Substitutions in a nanobody against an MSS4 homolog

The target was the guanine nucleotide exchange factor MSS4 homolog from Endopterygota.

Target sequence: MTEEADFSEQITDGKNKSNVRCQFCNCLMLKAQEGTYNQEEVDVPLMTQKQDRTADSLNSEPLKDFWLVKDMMTFENIGFSNTVDGRKFLVCADCERGPVGYHDLSTRHCYLALKRVVHKDT

Starting nanobody, numbered sequentially: QVQLVESGGGLAQAGGSLRLSCAASGRTSSLKIMAWFRQPPGKEREFVAAGLTSDGSTYYADSVKGRFTISRDNAKNTVYLQMNSLKPEDTAVYYCAASRSLGVFRARHYAYWGQGTQVTVSS

This is the structural model for those sequences.
């Protein structure tokens, strides 16, 4: 039996109740109500520390809870990695830590992982 | 340091075309993104287009998508903005920008800026 995270307190009418911020530098990434909750299991590379980034950059974990953002210009703060298998991975543009999600090149949609960010208005 | 010099601005008629150039010089080897921003009269500077050095990916503001094309000559460290089907609302000072970081869409993520070139589109 696997435990499932419960994000129901972060969702209002299928959208993010609160602002979404970087868990390391607290910069605003996505304003409240601008993301759509989407559940789909996707392997996303593990976050790495600066001094250890090359050792574990190929390891991934399954994540399934995402804020879907259809227009990438909606983000207040987002950066992109290189393309891997038709996707770019998302990072915080201010501190460059990530991946915090992915950008699907075929649909041009962005997916921000709920587990990789914090939900707070300030 | 990096220096950016824009050229190619001027007056155009609605429906016309212009091509902007931005030459980068100095310590350019670690630049990750080159981009165009514009500042319309009385408005804040806004994103127009960007090109990523790593894989050549391009991004456009919705207002210019399909009309403007960003391209790059890596040998010359020069980025271009081909502006077709110009409209009066494209009137602005156009700025070239460059970044060593990964942020694409906000002016605050760019450390290097040109002095700007005026584009004026008359009806």

All structures and outcomes here were computed, with no experimental measurements behind them.

The first mutant carried Y59T in CDR2, where Tyr59 had rested against the target's Met72 and Phe80. It was predicted to grip far less firmly than the starting design. No reliable pose emerged to explain why, and the starting design remained the current lead.

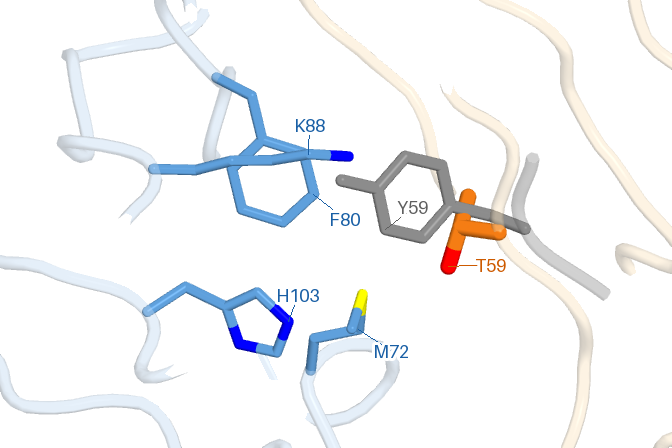
Y59T, with the old side chain gray, the new one orange, and target Met72, Phe80, Lys88 and His103 blue. Each close-up shows one of several predicted models, with close polar atoms joined by dashes; the text counts only contacts that most of the models share.

L52Y in CDR2 came with G103N in CDR3. Leu52 had grazed target Lys88, and Gly103 target Ile78, Gly79 and Ala93. Predicted binding decreased. Tyr52 reached target Phe80 and Asn103 gained nothing, while nanobody Leu102, Arg106 and Arg108 lost contacts. CDR3 may have shifted, though neither substitution could be blamed alone.

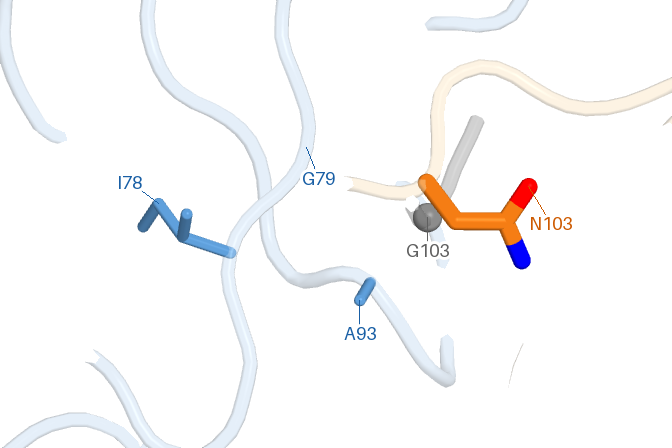
G103N beside target Ile78, Gly79 and Ala93.

R100E and S101R changed CDR3 residues that had only brushed target Glu96. The pair was a predicted improvement and entered the current lead. Glu100 made no lasting contact, but Arg101 lay against target Glu96 and hydrogen-bonded to the Asp94 backbone, while nanobody Leu52 reached target Phe80. Moving the positive charge probably suited this acidic loop, although neither substitution was tested separately.

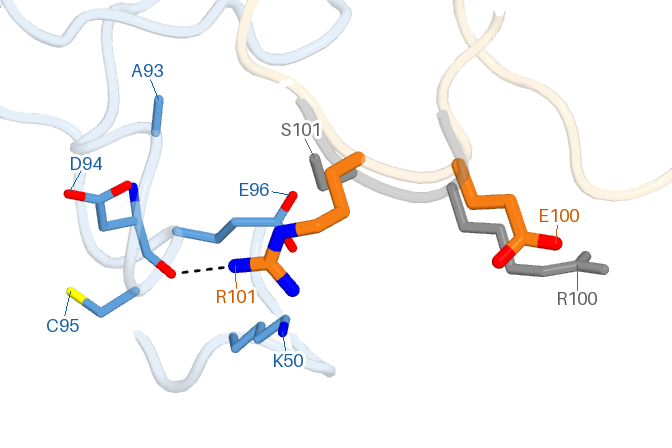
R100E and S101R with target Ala93, Asp94, Cys95 and Glu96.

Y59E replaced a ring that now touched target Met72, Phe80 and His103. In short, binding was expected to worsen. Glu59 kept the Met72 and Phe80 contacts but lost His103, and its charge probably suited these nonpolar neighbours poorly.

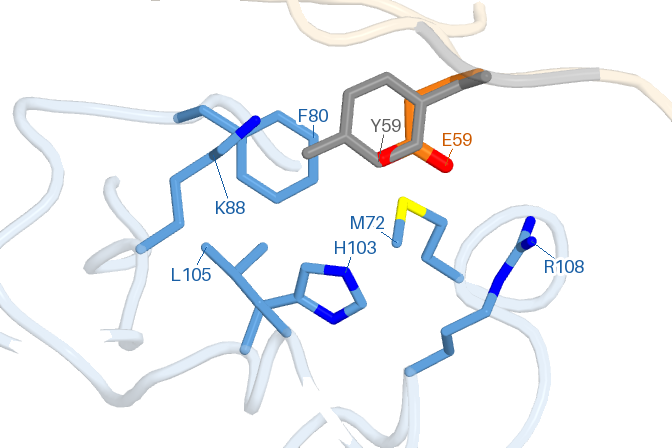
Y59E with target Met72, Phe80 and His103.

D55P in CDR2 was paired with F105I in CDR3. Asp55 had formed a salt bridge with target Lys88, and Phe105 had nestled among target Met72, Met73, Ile78 and Phe80. Relative to the current lead, the modelled interaction was far weaker. Pro55 had no steady partner, and Ile105 traded target Ile78 and Phe80 for Phe75. Either change could have been responsible.

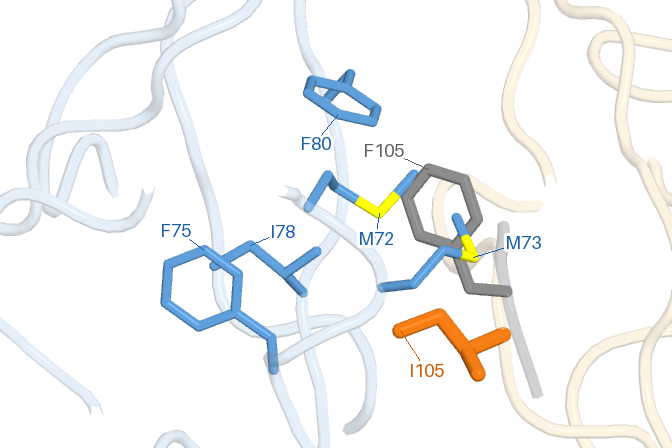
F105I among target Met72, Met73, Phe75, Ile78 and Phe80.

Y59T was then made in the current lead, removing the ring from target Met72, Phe80 and His103. In silico, it lowered affinity. Of those partners, Thr59 kept only Phe80, and despite gains elsewhere, nanobody Asp55 lost its salt bridge. Threonine was probably too short to cover the patch.

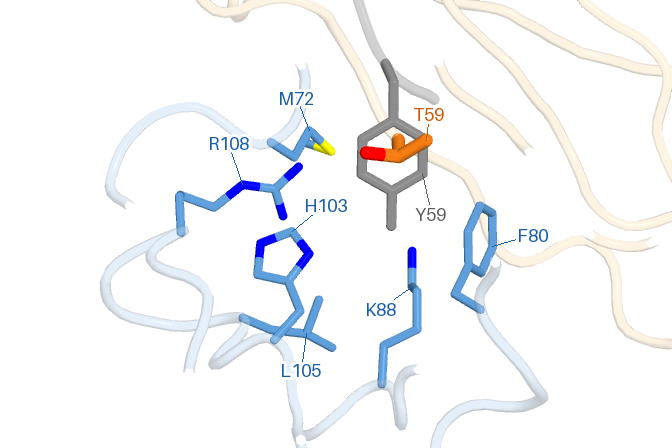
Y59T with target Met72, Phe80, Lys88 and His103.

D55Y replaced the aspartate paired with target Lys88. This mutant was predicted to hold the target far less firmly than the current lead. Tyr55 still touched the lysine but could not form a salt bridge, suggesting that charge mattered more here than bulk.

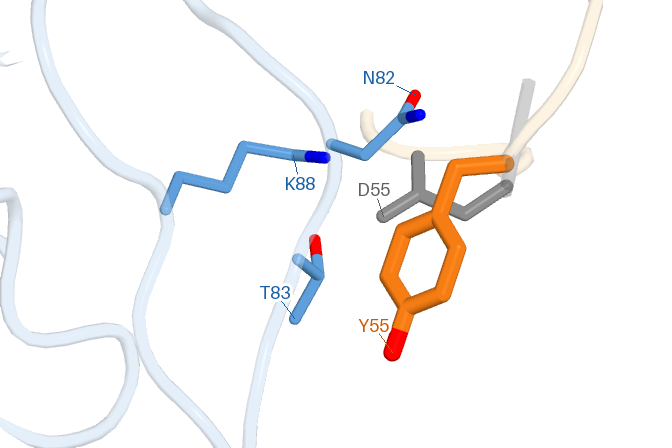
D55Y near target Asn82, Thr83 and Lys88.

G103L added a side chain where glycine had skimmed target Ile78, Gly79 and Ala93. The computed change in binding was a large decrease. Leu103 lay against target Phe80 and bonded to its backbone, while nanobody Leu102 lost its backbone hydrogen bonds to target Phe80 and Glu96. The loop had apparently slipped out of register to accommodate the leucine.

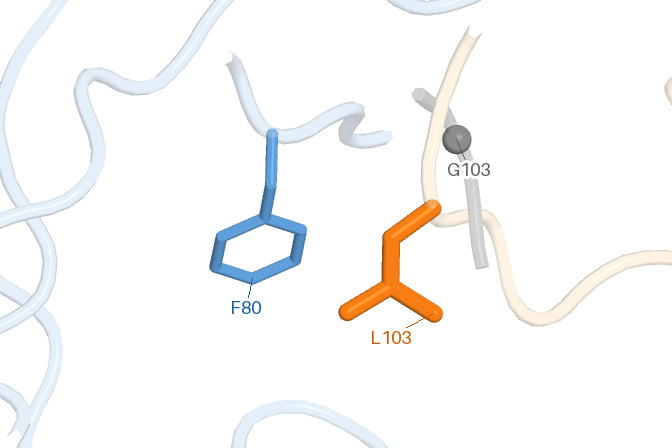
G103L with target Phe80, the old binder overlaid on the new pose.

F105Y added a hydroxyl to the ring lying among target Met72, Met73, Ile78 and Phe80. The prediction was a setback. Tyr105 lost touch with Ile78, and nanobody Leu52 and Tyr59 came away from target Phe80. Making room for the hydroxyl on a rigid ring may have disturbed the nearby packing.

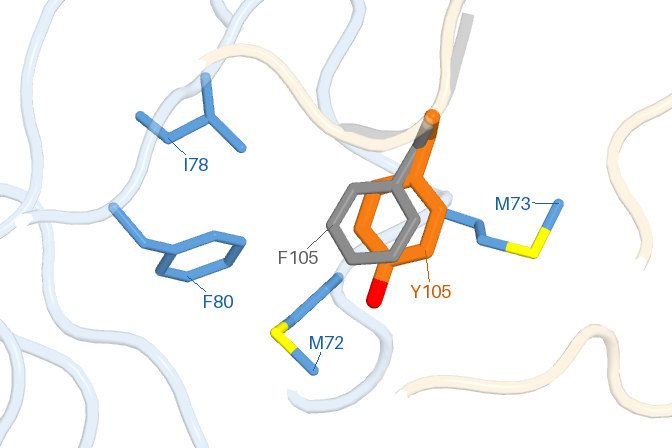
F105Y among target Met72, Met73, Ile78 and Phe80.

G103L was next combined with R106K in CDR3. Gly103 had only light contacts, whereas Arg106 had formed a salt bridge with target Glu76 and hydrogen-bonded to the Met73 and Phe75 backbones. In brief, much worse binding was expected. Leu103 met target Ala93, and Lys106 merely rested against target Glu76. Nanobody Leu102 again lost its bond to target Glu96, so G103L may have been sufficient to explain the result.

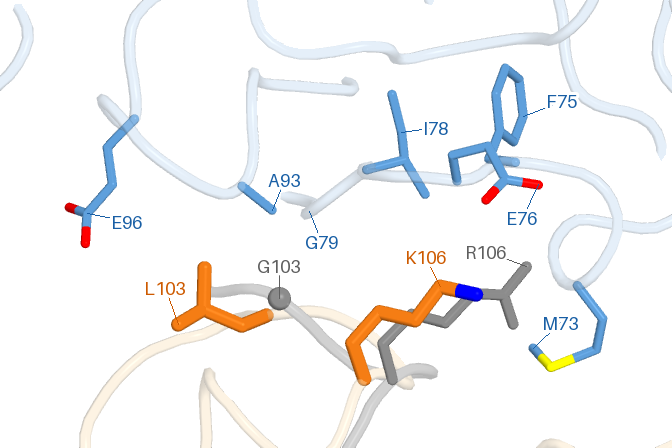
G103L and R106K with target Met73, Phe75, Glu76 and Ala93.

R108Y replaced a CDR3 arginine that had formed a salt bridge with target Asp94 and bonded to the Glu76 backbone. Against the current lead, the predicted interaction was weaker. Tyr108 preserved the backbone bond but not the salt bridge, and nanobody Leu102 lost its backbone pairing with target Phe80. New contacts elsewhere apparently did not compensate.

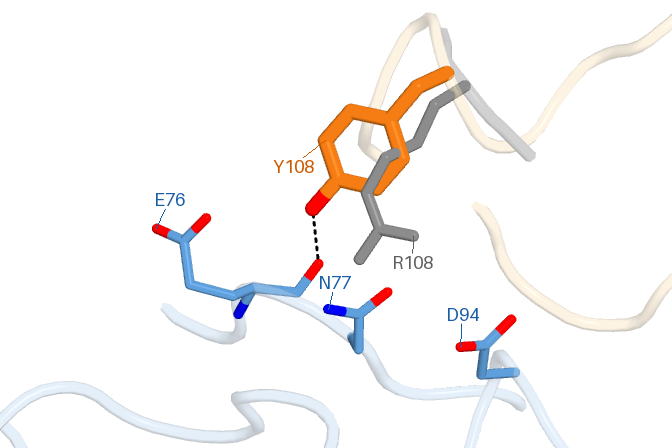
R108Y with target Glu76, Asn77 and Asp94.

H109S shortened a CDR3 residue that had leaned on target Ala93. Computed affinity fell sharply. Ser109 made no stable contact, probably because it lacked the reach of the histidine ring.

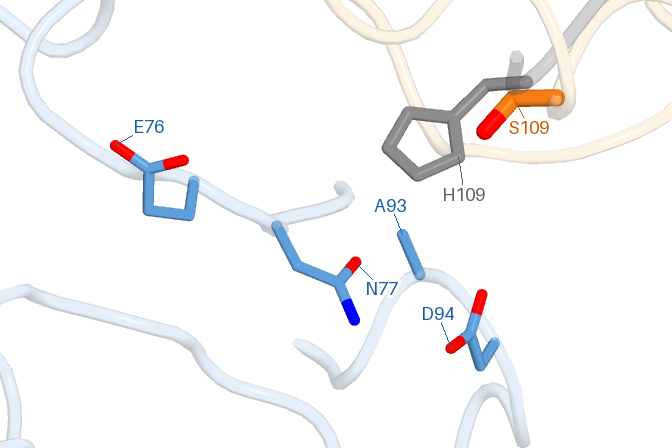
H109S near target Asn77, Ala93 and Asp94.

F105K put a flexible, charged side chain where the ring had touched target Met72, Met73, Ile78 and Phe80. The mutant was predicted to grip more firmly and became the current lead. Lys105 lay along target Met73 and took over hydrogen bonds to the Met73 and Phe75 backbones from nanobody Arg106. Nanobody Thr58, Tyr59 and Lys65 gained polar contacts with target Arg108, His103 and Asp71, respectively. Unlike isoleucine or tyrosine, lysine could probably deliver a positive charge to carbonyl oxygens at the end of the target's short helix.

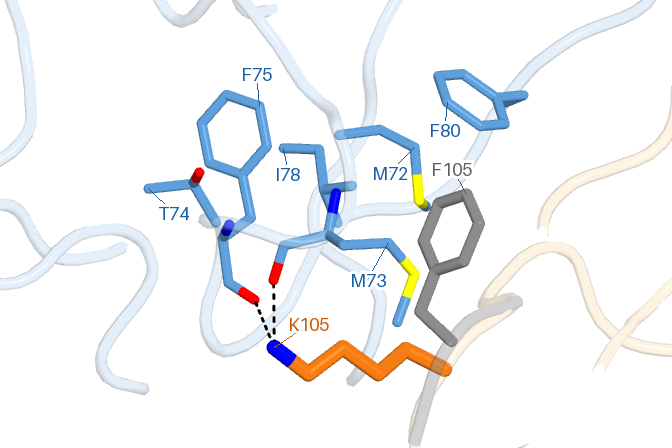
F105K with target Met72, Met73, Phe75, Ile78 and Phe80.

S57I in CDR2 came with V104I in CDR3. Ser57 had grazed target Lys88 and Leu105, and Val104 had sat against target Met72 and Phe80. The pair was predicted to make little difference and was not kept. Ile57 packed against target Leu105 and Ile104 retained the valine's partners, so the extra nonpolar surface seemed to add little.

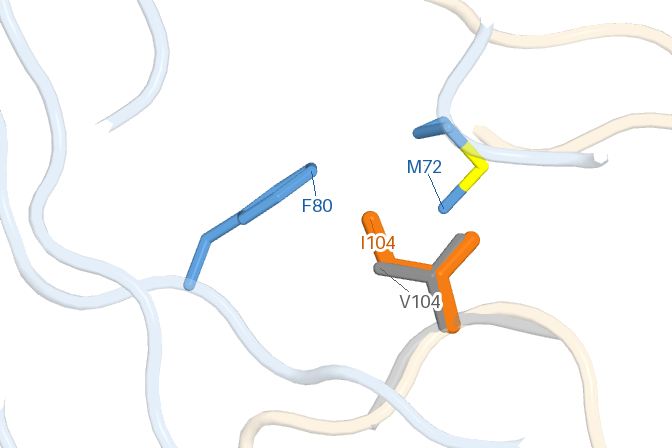
V104I beside target Met72 and Phe80.

L52F and G103L altered a leucine now resting on target Lys88 and the glycine near target Ile78, Gly79 and Ala93. Predicted binding decreased greatly. Phe52 met target Phe80 and Leu103 met Ala93, but nanobody Leu102 lost its contact with target Val91 and its bond to Glu96. This resembled earlier G103L mutants and left the effect of L52F unresolved.

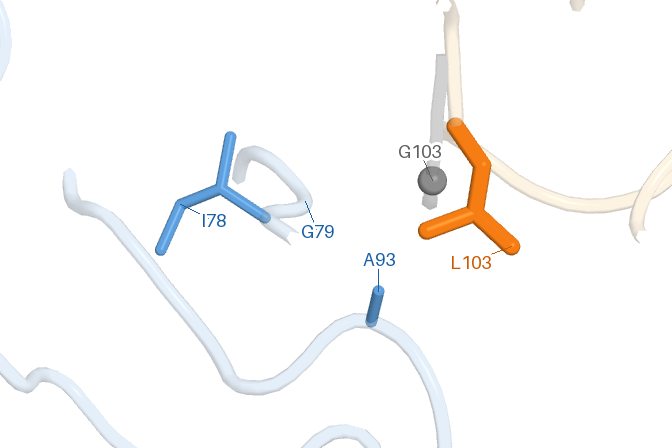
G103L beside target Ile78, Gly79 and Ala93.

G103L was then made alone, at the same lightly contacting glycine. The expectation was much worse binding. Leu103 pressed on target Ala93, while nanobody Leu52 lost target Lys88, and Tyr59 lost target His103 and Arg108. Bulk in CDR3 may thus have displaced CDR2 as well.

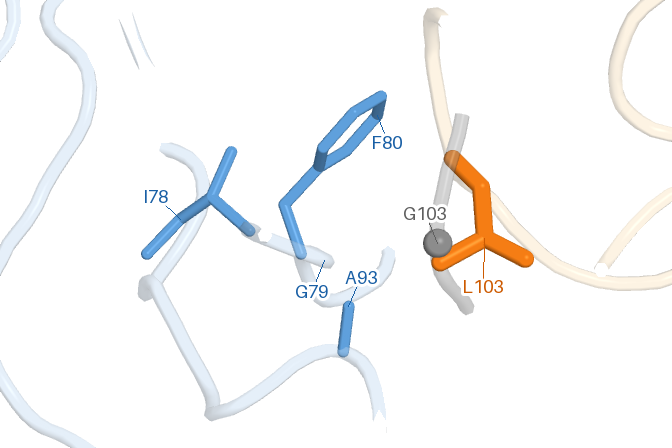
G103L with target Ile78, Gly79, Phe80 and Ala93.

V104I and R106K changed the valine on target Met72 and Phe80 and the arginine now engaging both the side chain and backbone of target Glu76. The modelled interaction was about as strong as that of the current lead, which was retained. Ile104 kept the same partners, and Lys106 kept the salt bridge without the backbone bond. With nanobody Lys105 present, positive charge may have sufficed at position 106.

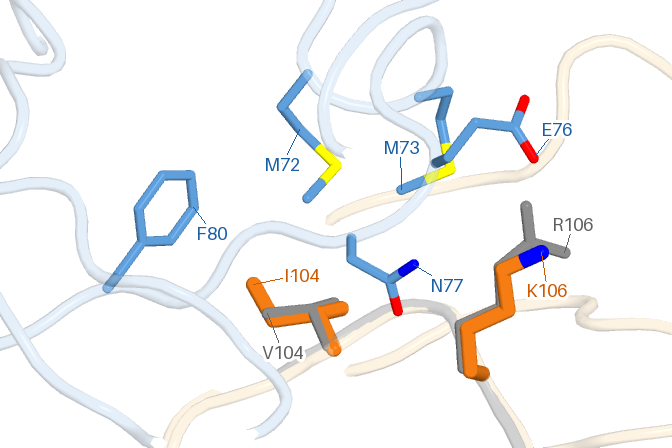
V104I and R106K with target Met72, Glu76 and Phe80.

The best design carried R100E, S101R and F105K. It had a confidently modelled interface and was predicted to bind far better than the starting nanobody.

Final sequence: QVQLVESGGGLAQAGGSLRLSCAASGRTSSLKIMAWFRQPPGKEREFVAAGLTSDGSTYYADSVKGRFTISRDNAKNTVYLQMNSLKPEDTAVYYCAASERLGVKRARHYAYWGQGTQVTVSS

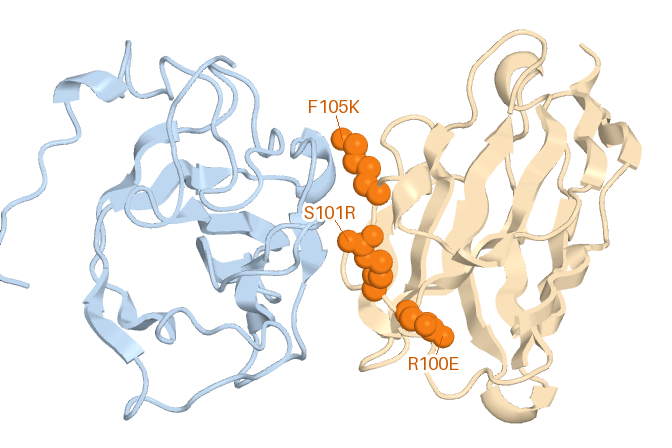
The final complex, with the target pale blue, the nanobody pale orange, and the R100E, S101R and F105K side chains as orange spheres.

The predictions favored a binder with a nonpolar centre and complementary charges around it. Nanobody Tyr59 and Val104 covered target Met72 and Phe80, while Leu102 touched target Val91 and paired its backbone with the strand at Phe80. Nanobody Arg101, Arg106 and Arg108 met target Glu96, Glu76 and Asp94, respectively. The preferred binder also had an aspartate at 55 facing target Lys88, a histidine at 109 reaching target Ala93, and a lysine at 105 bonding to the target backbone. Isoleucine at 57 or 104 and lysine at 106 were tolerated in the pairs tested alongside Lys105. The predictions argued against a short or acidic residue at 59, tyrosine at 105, serine at 109, loss of charge at 55 or 108 and, most consistently, leucine in place of Gly103.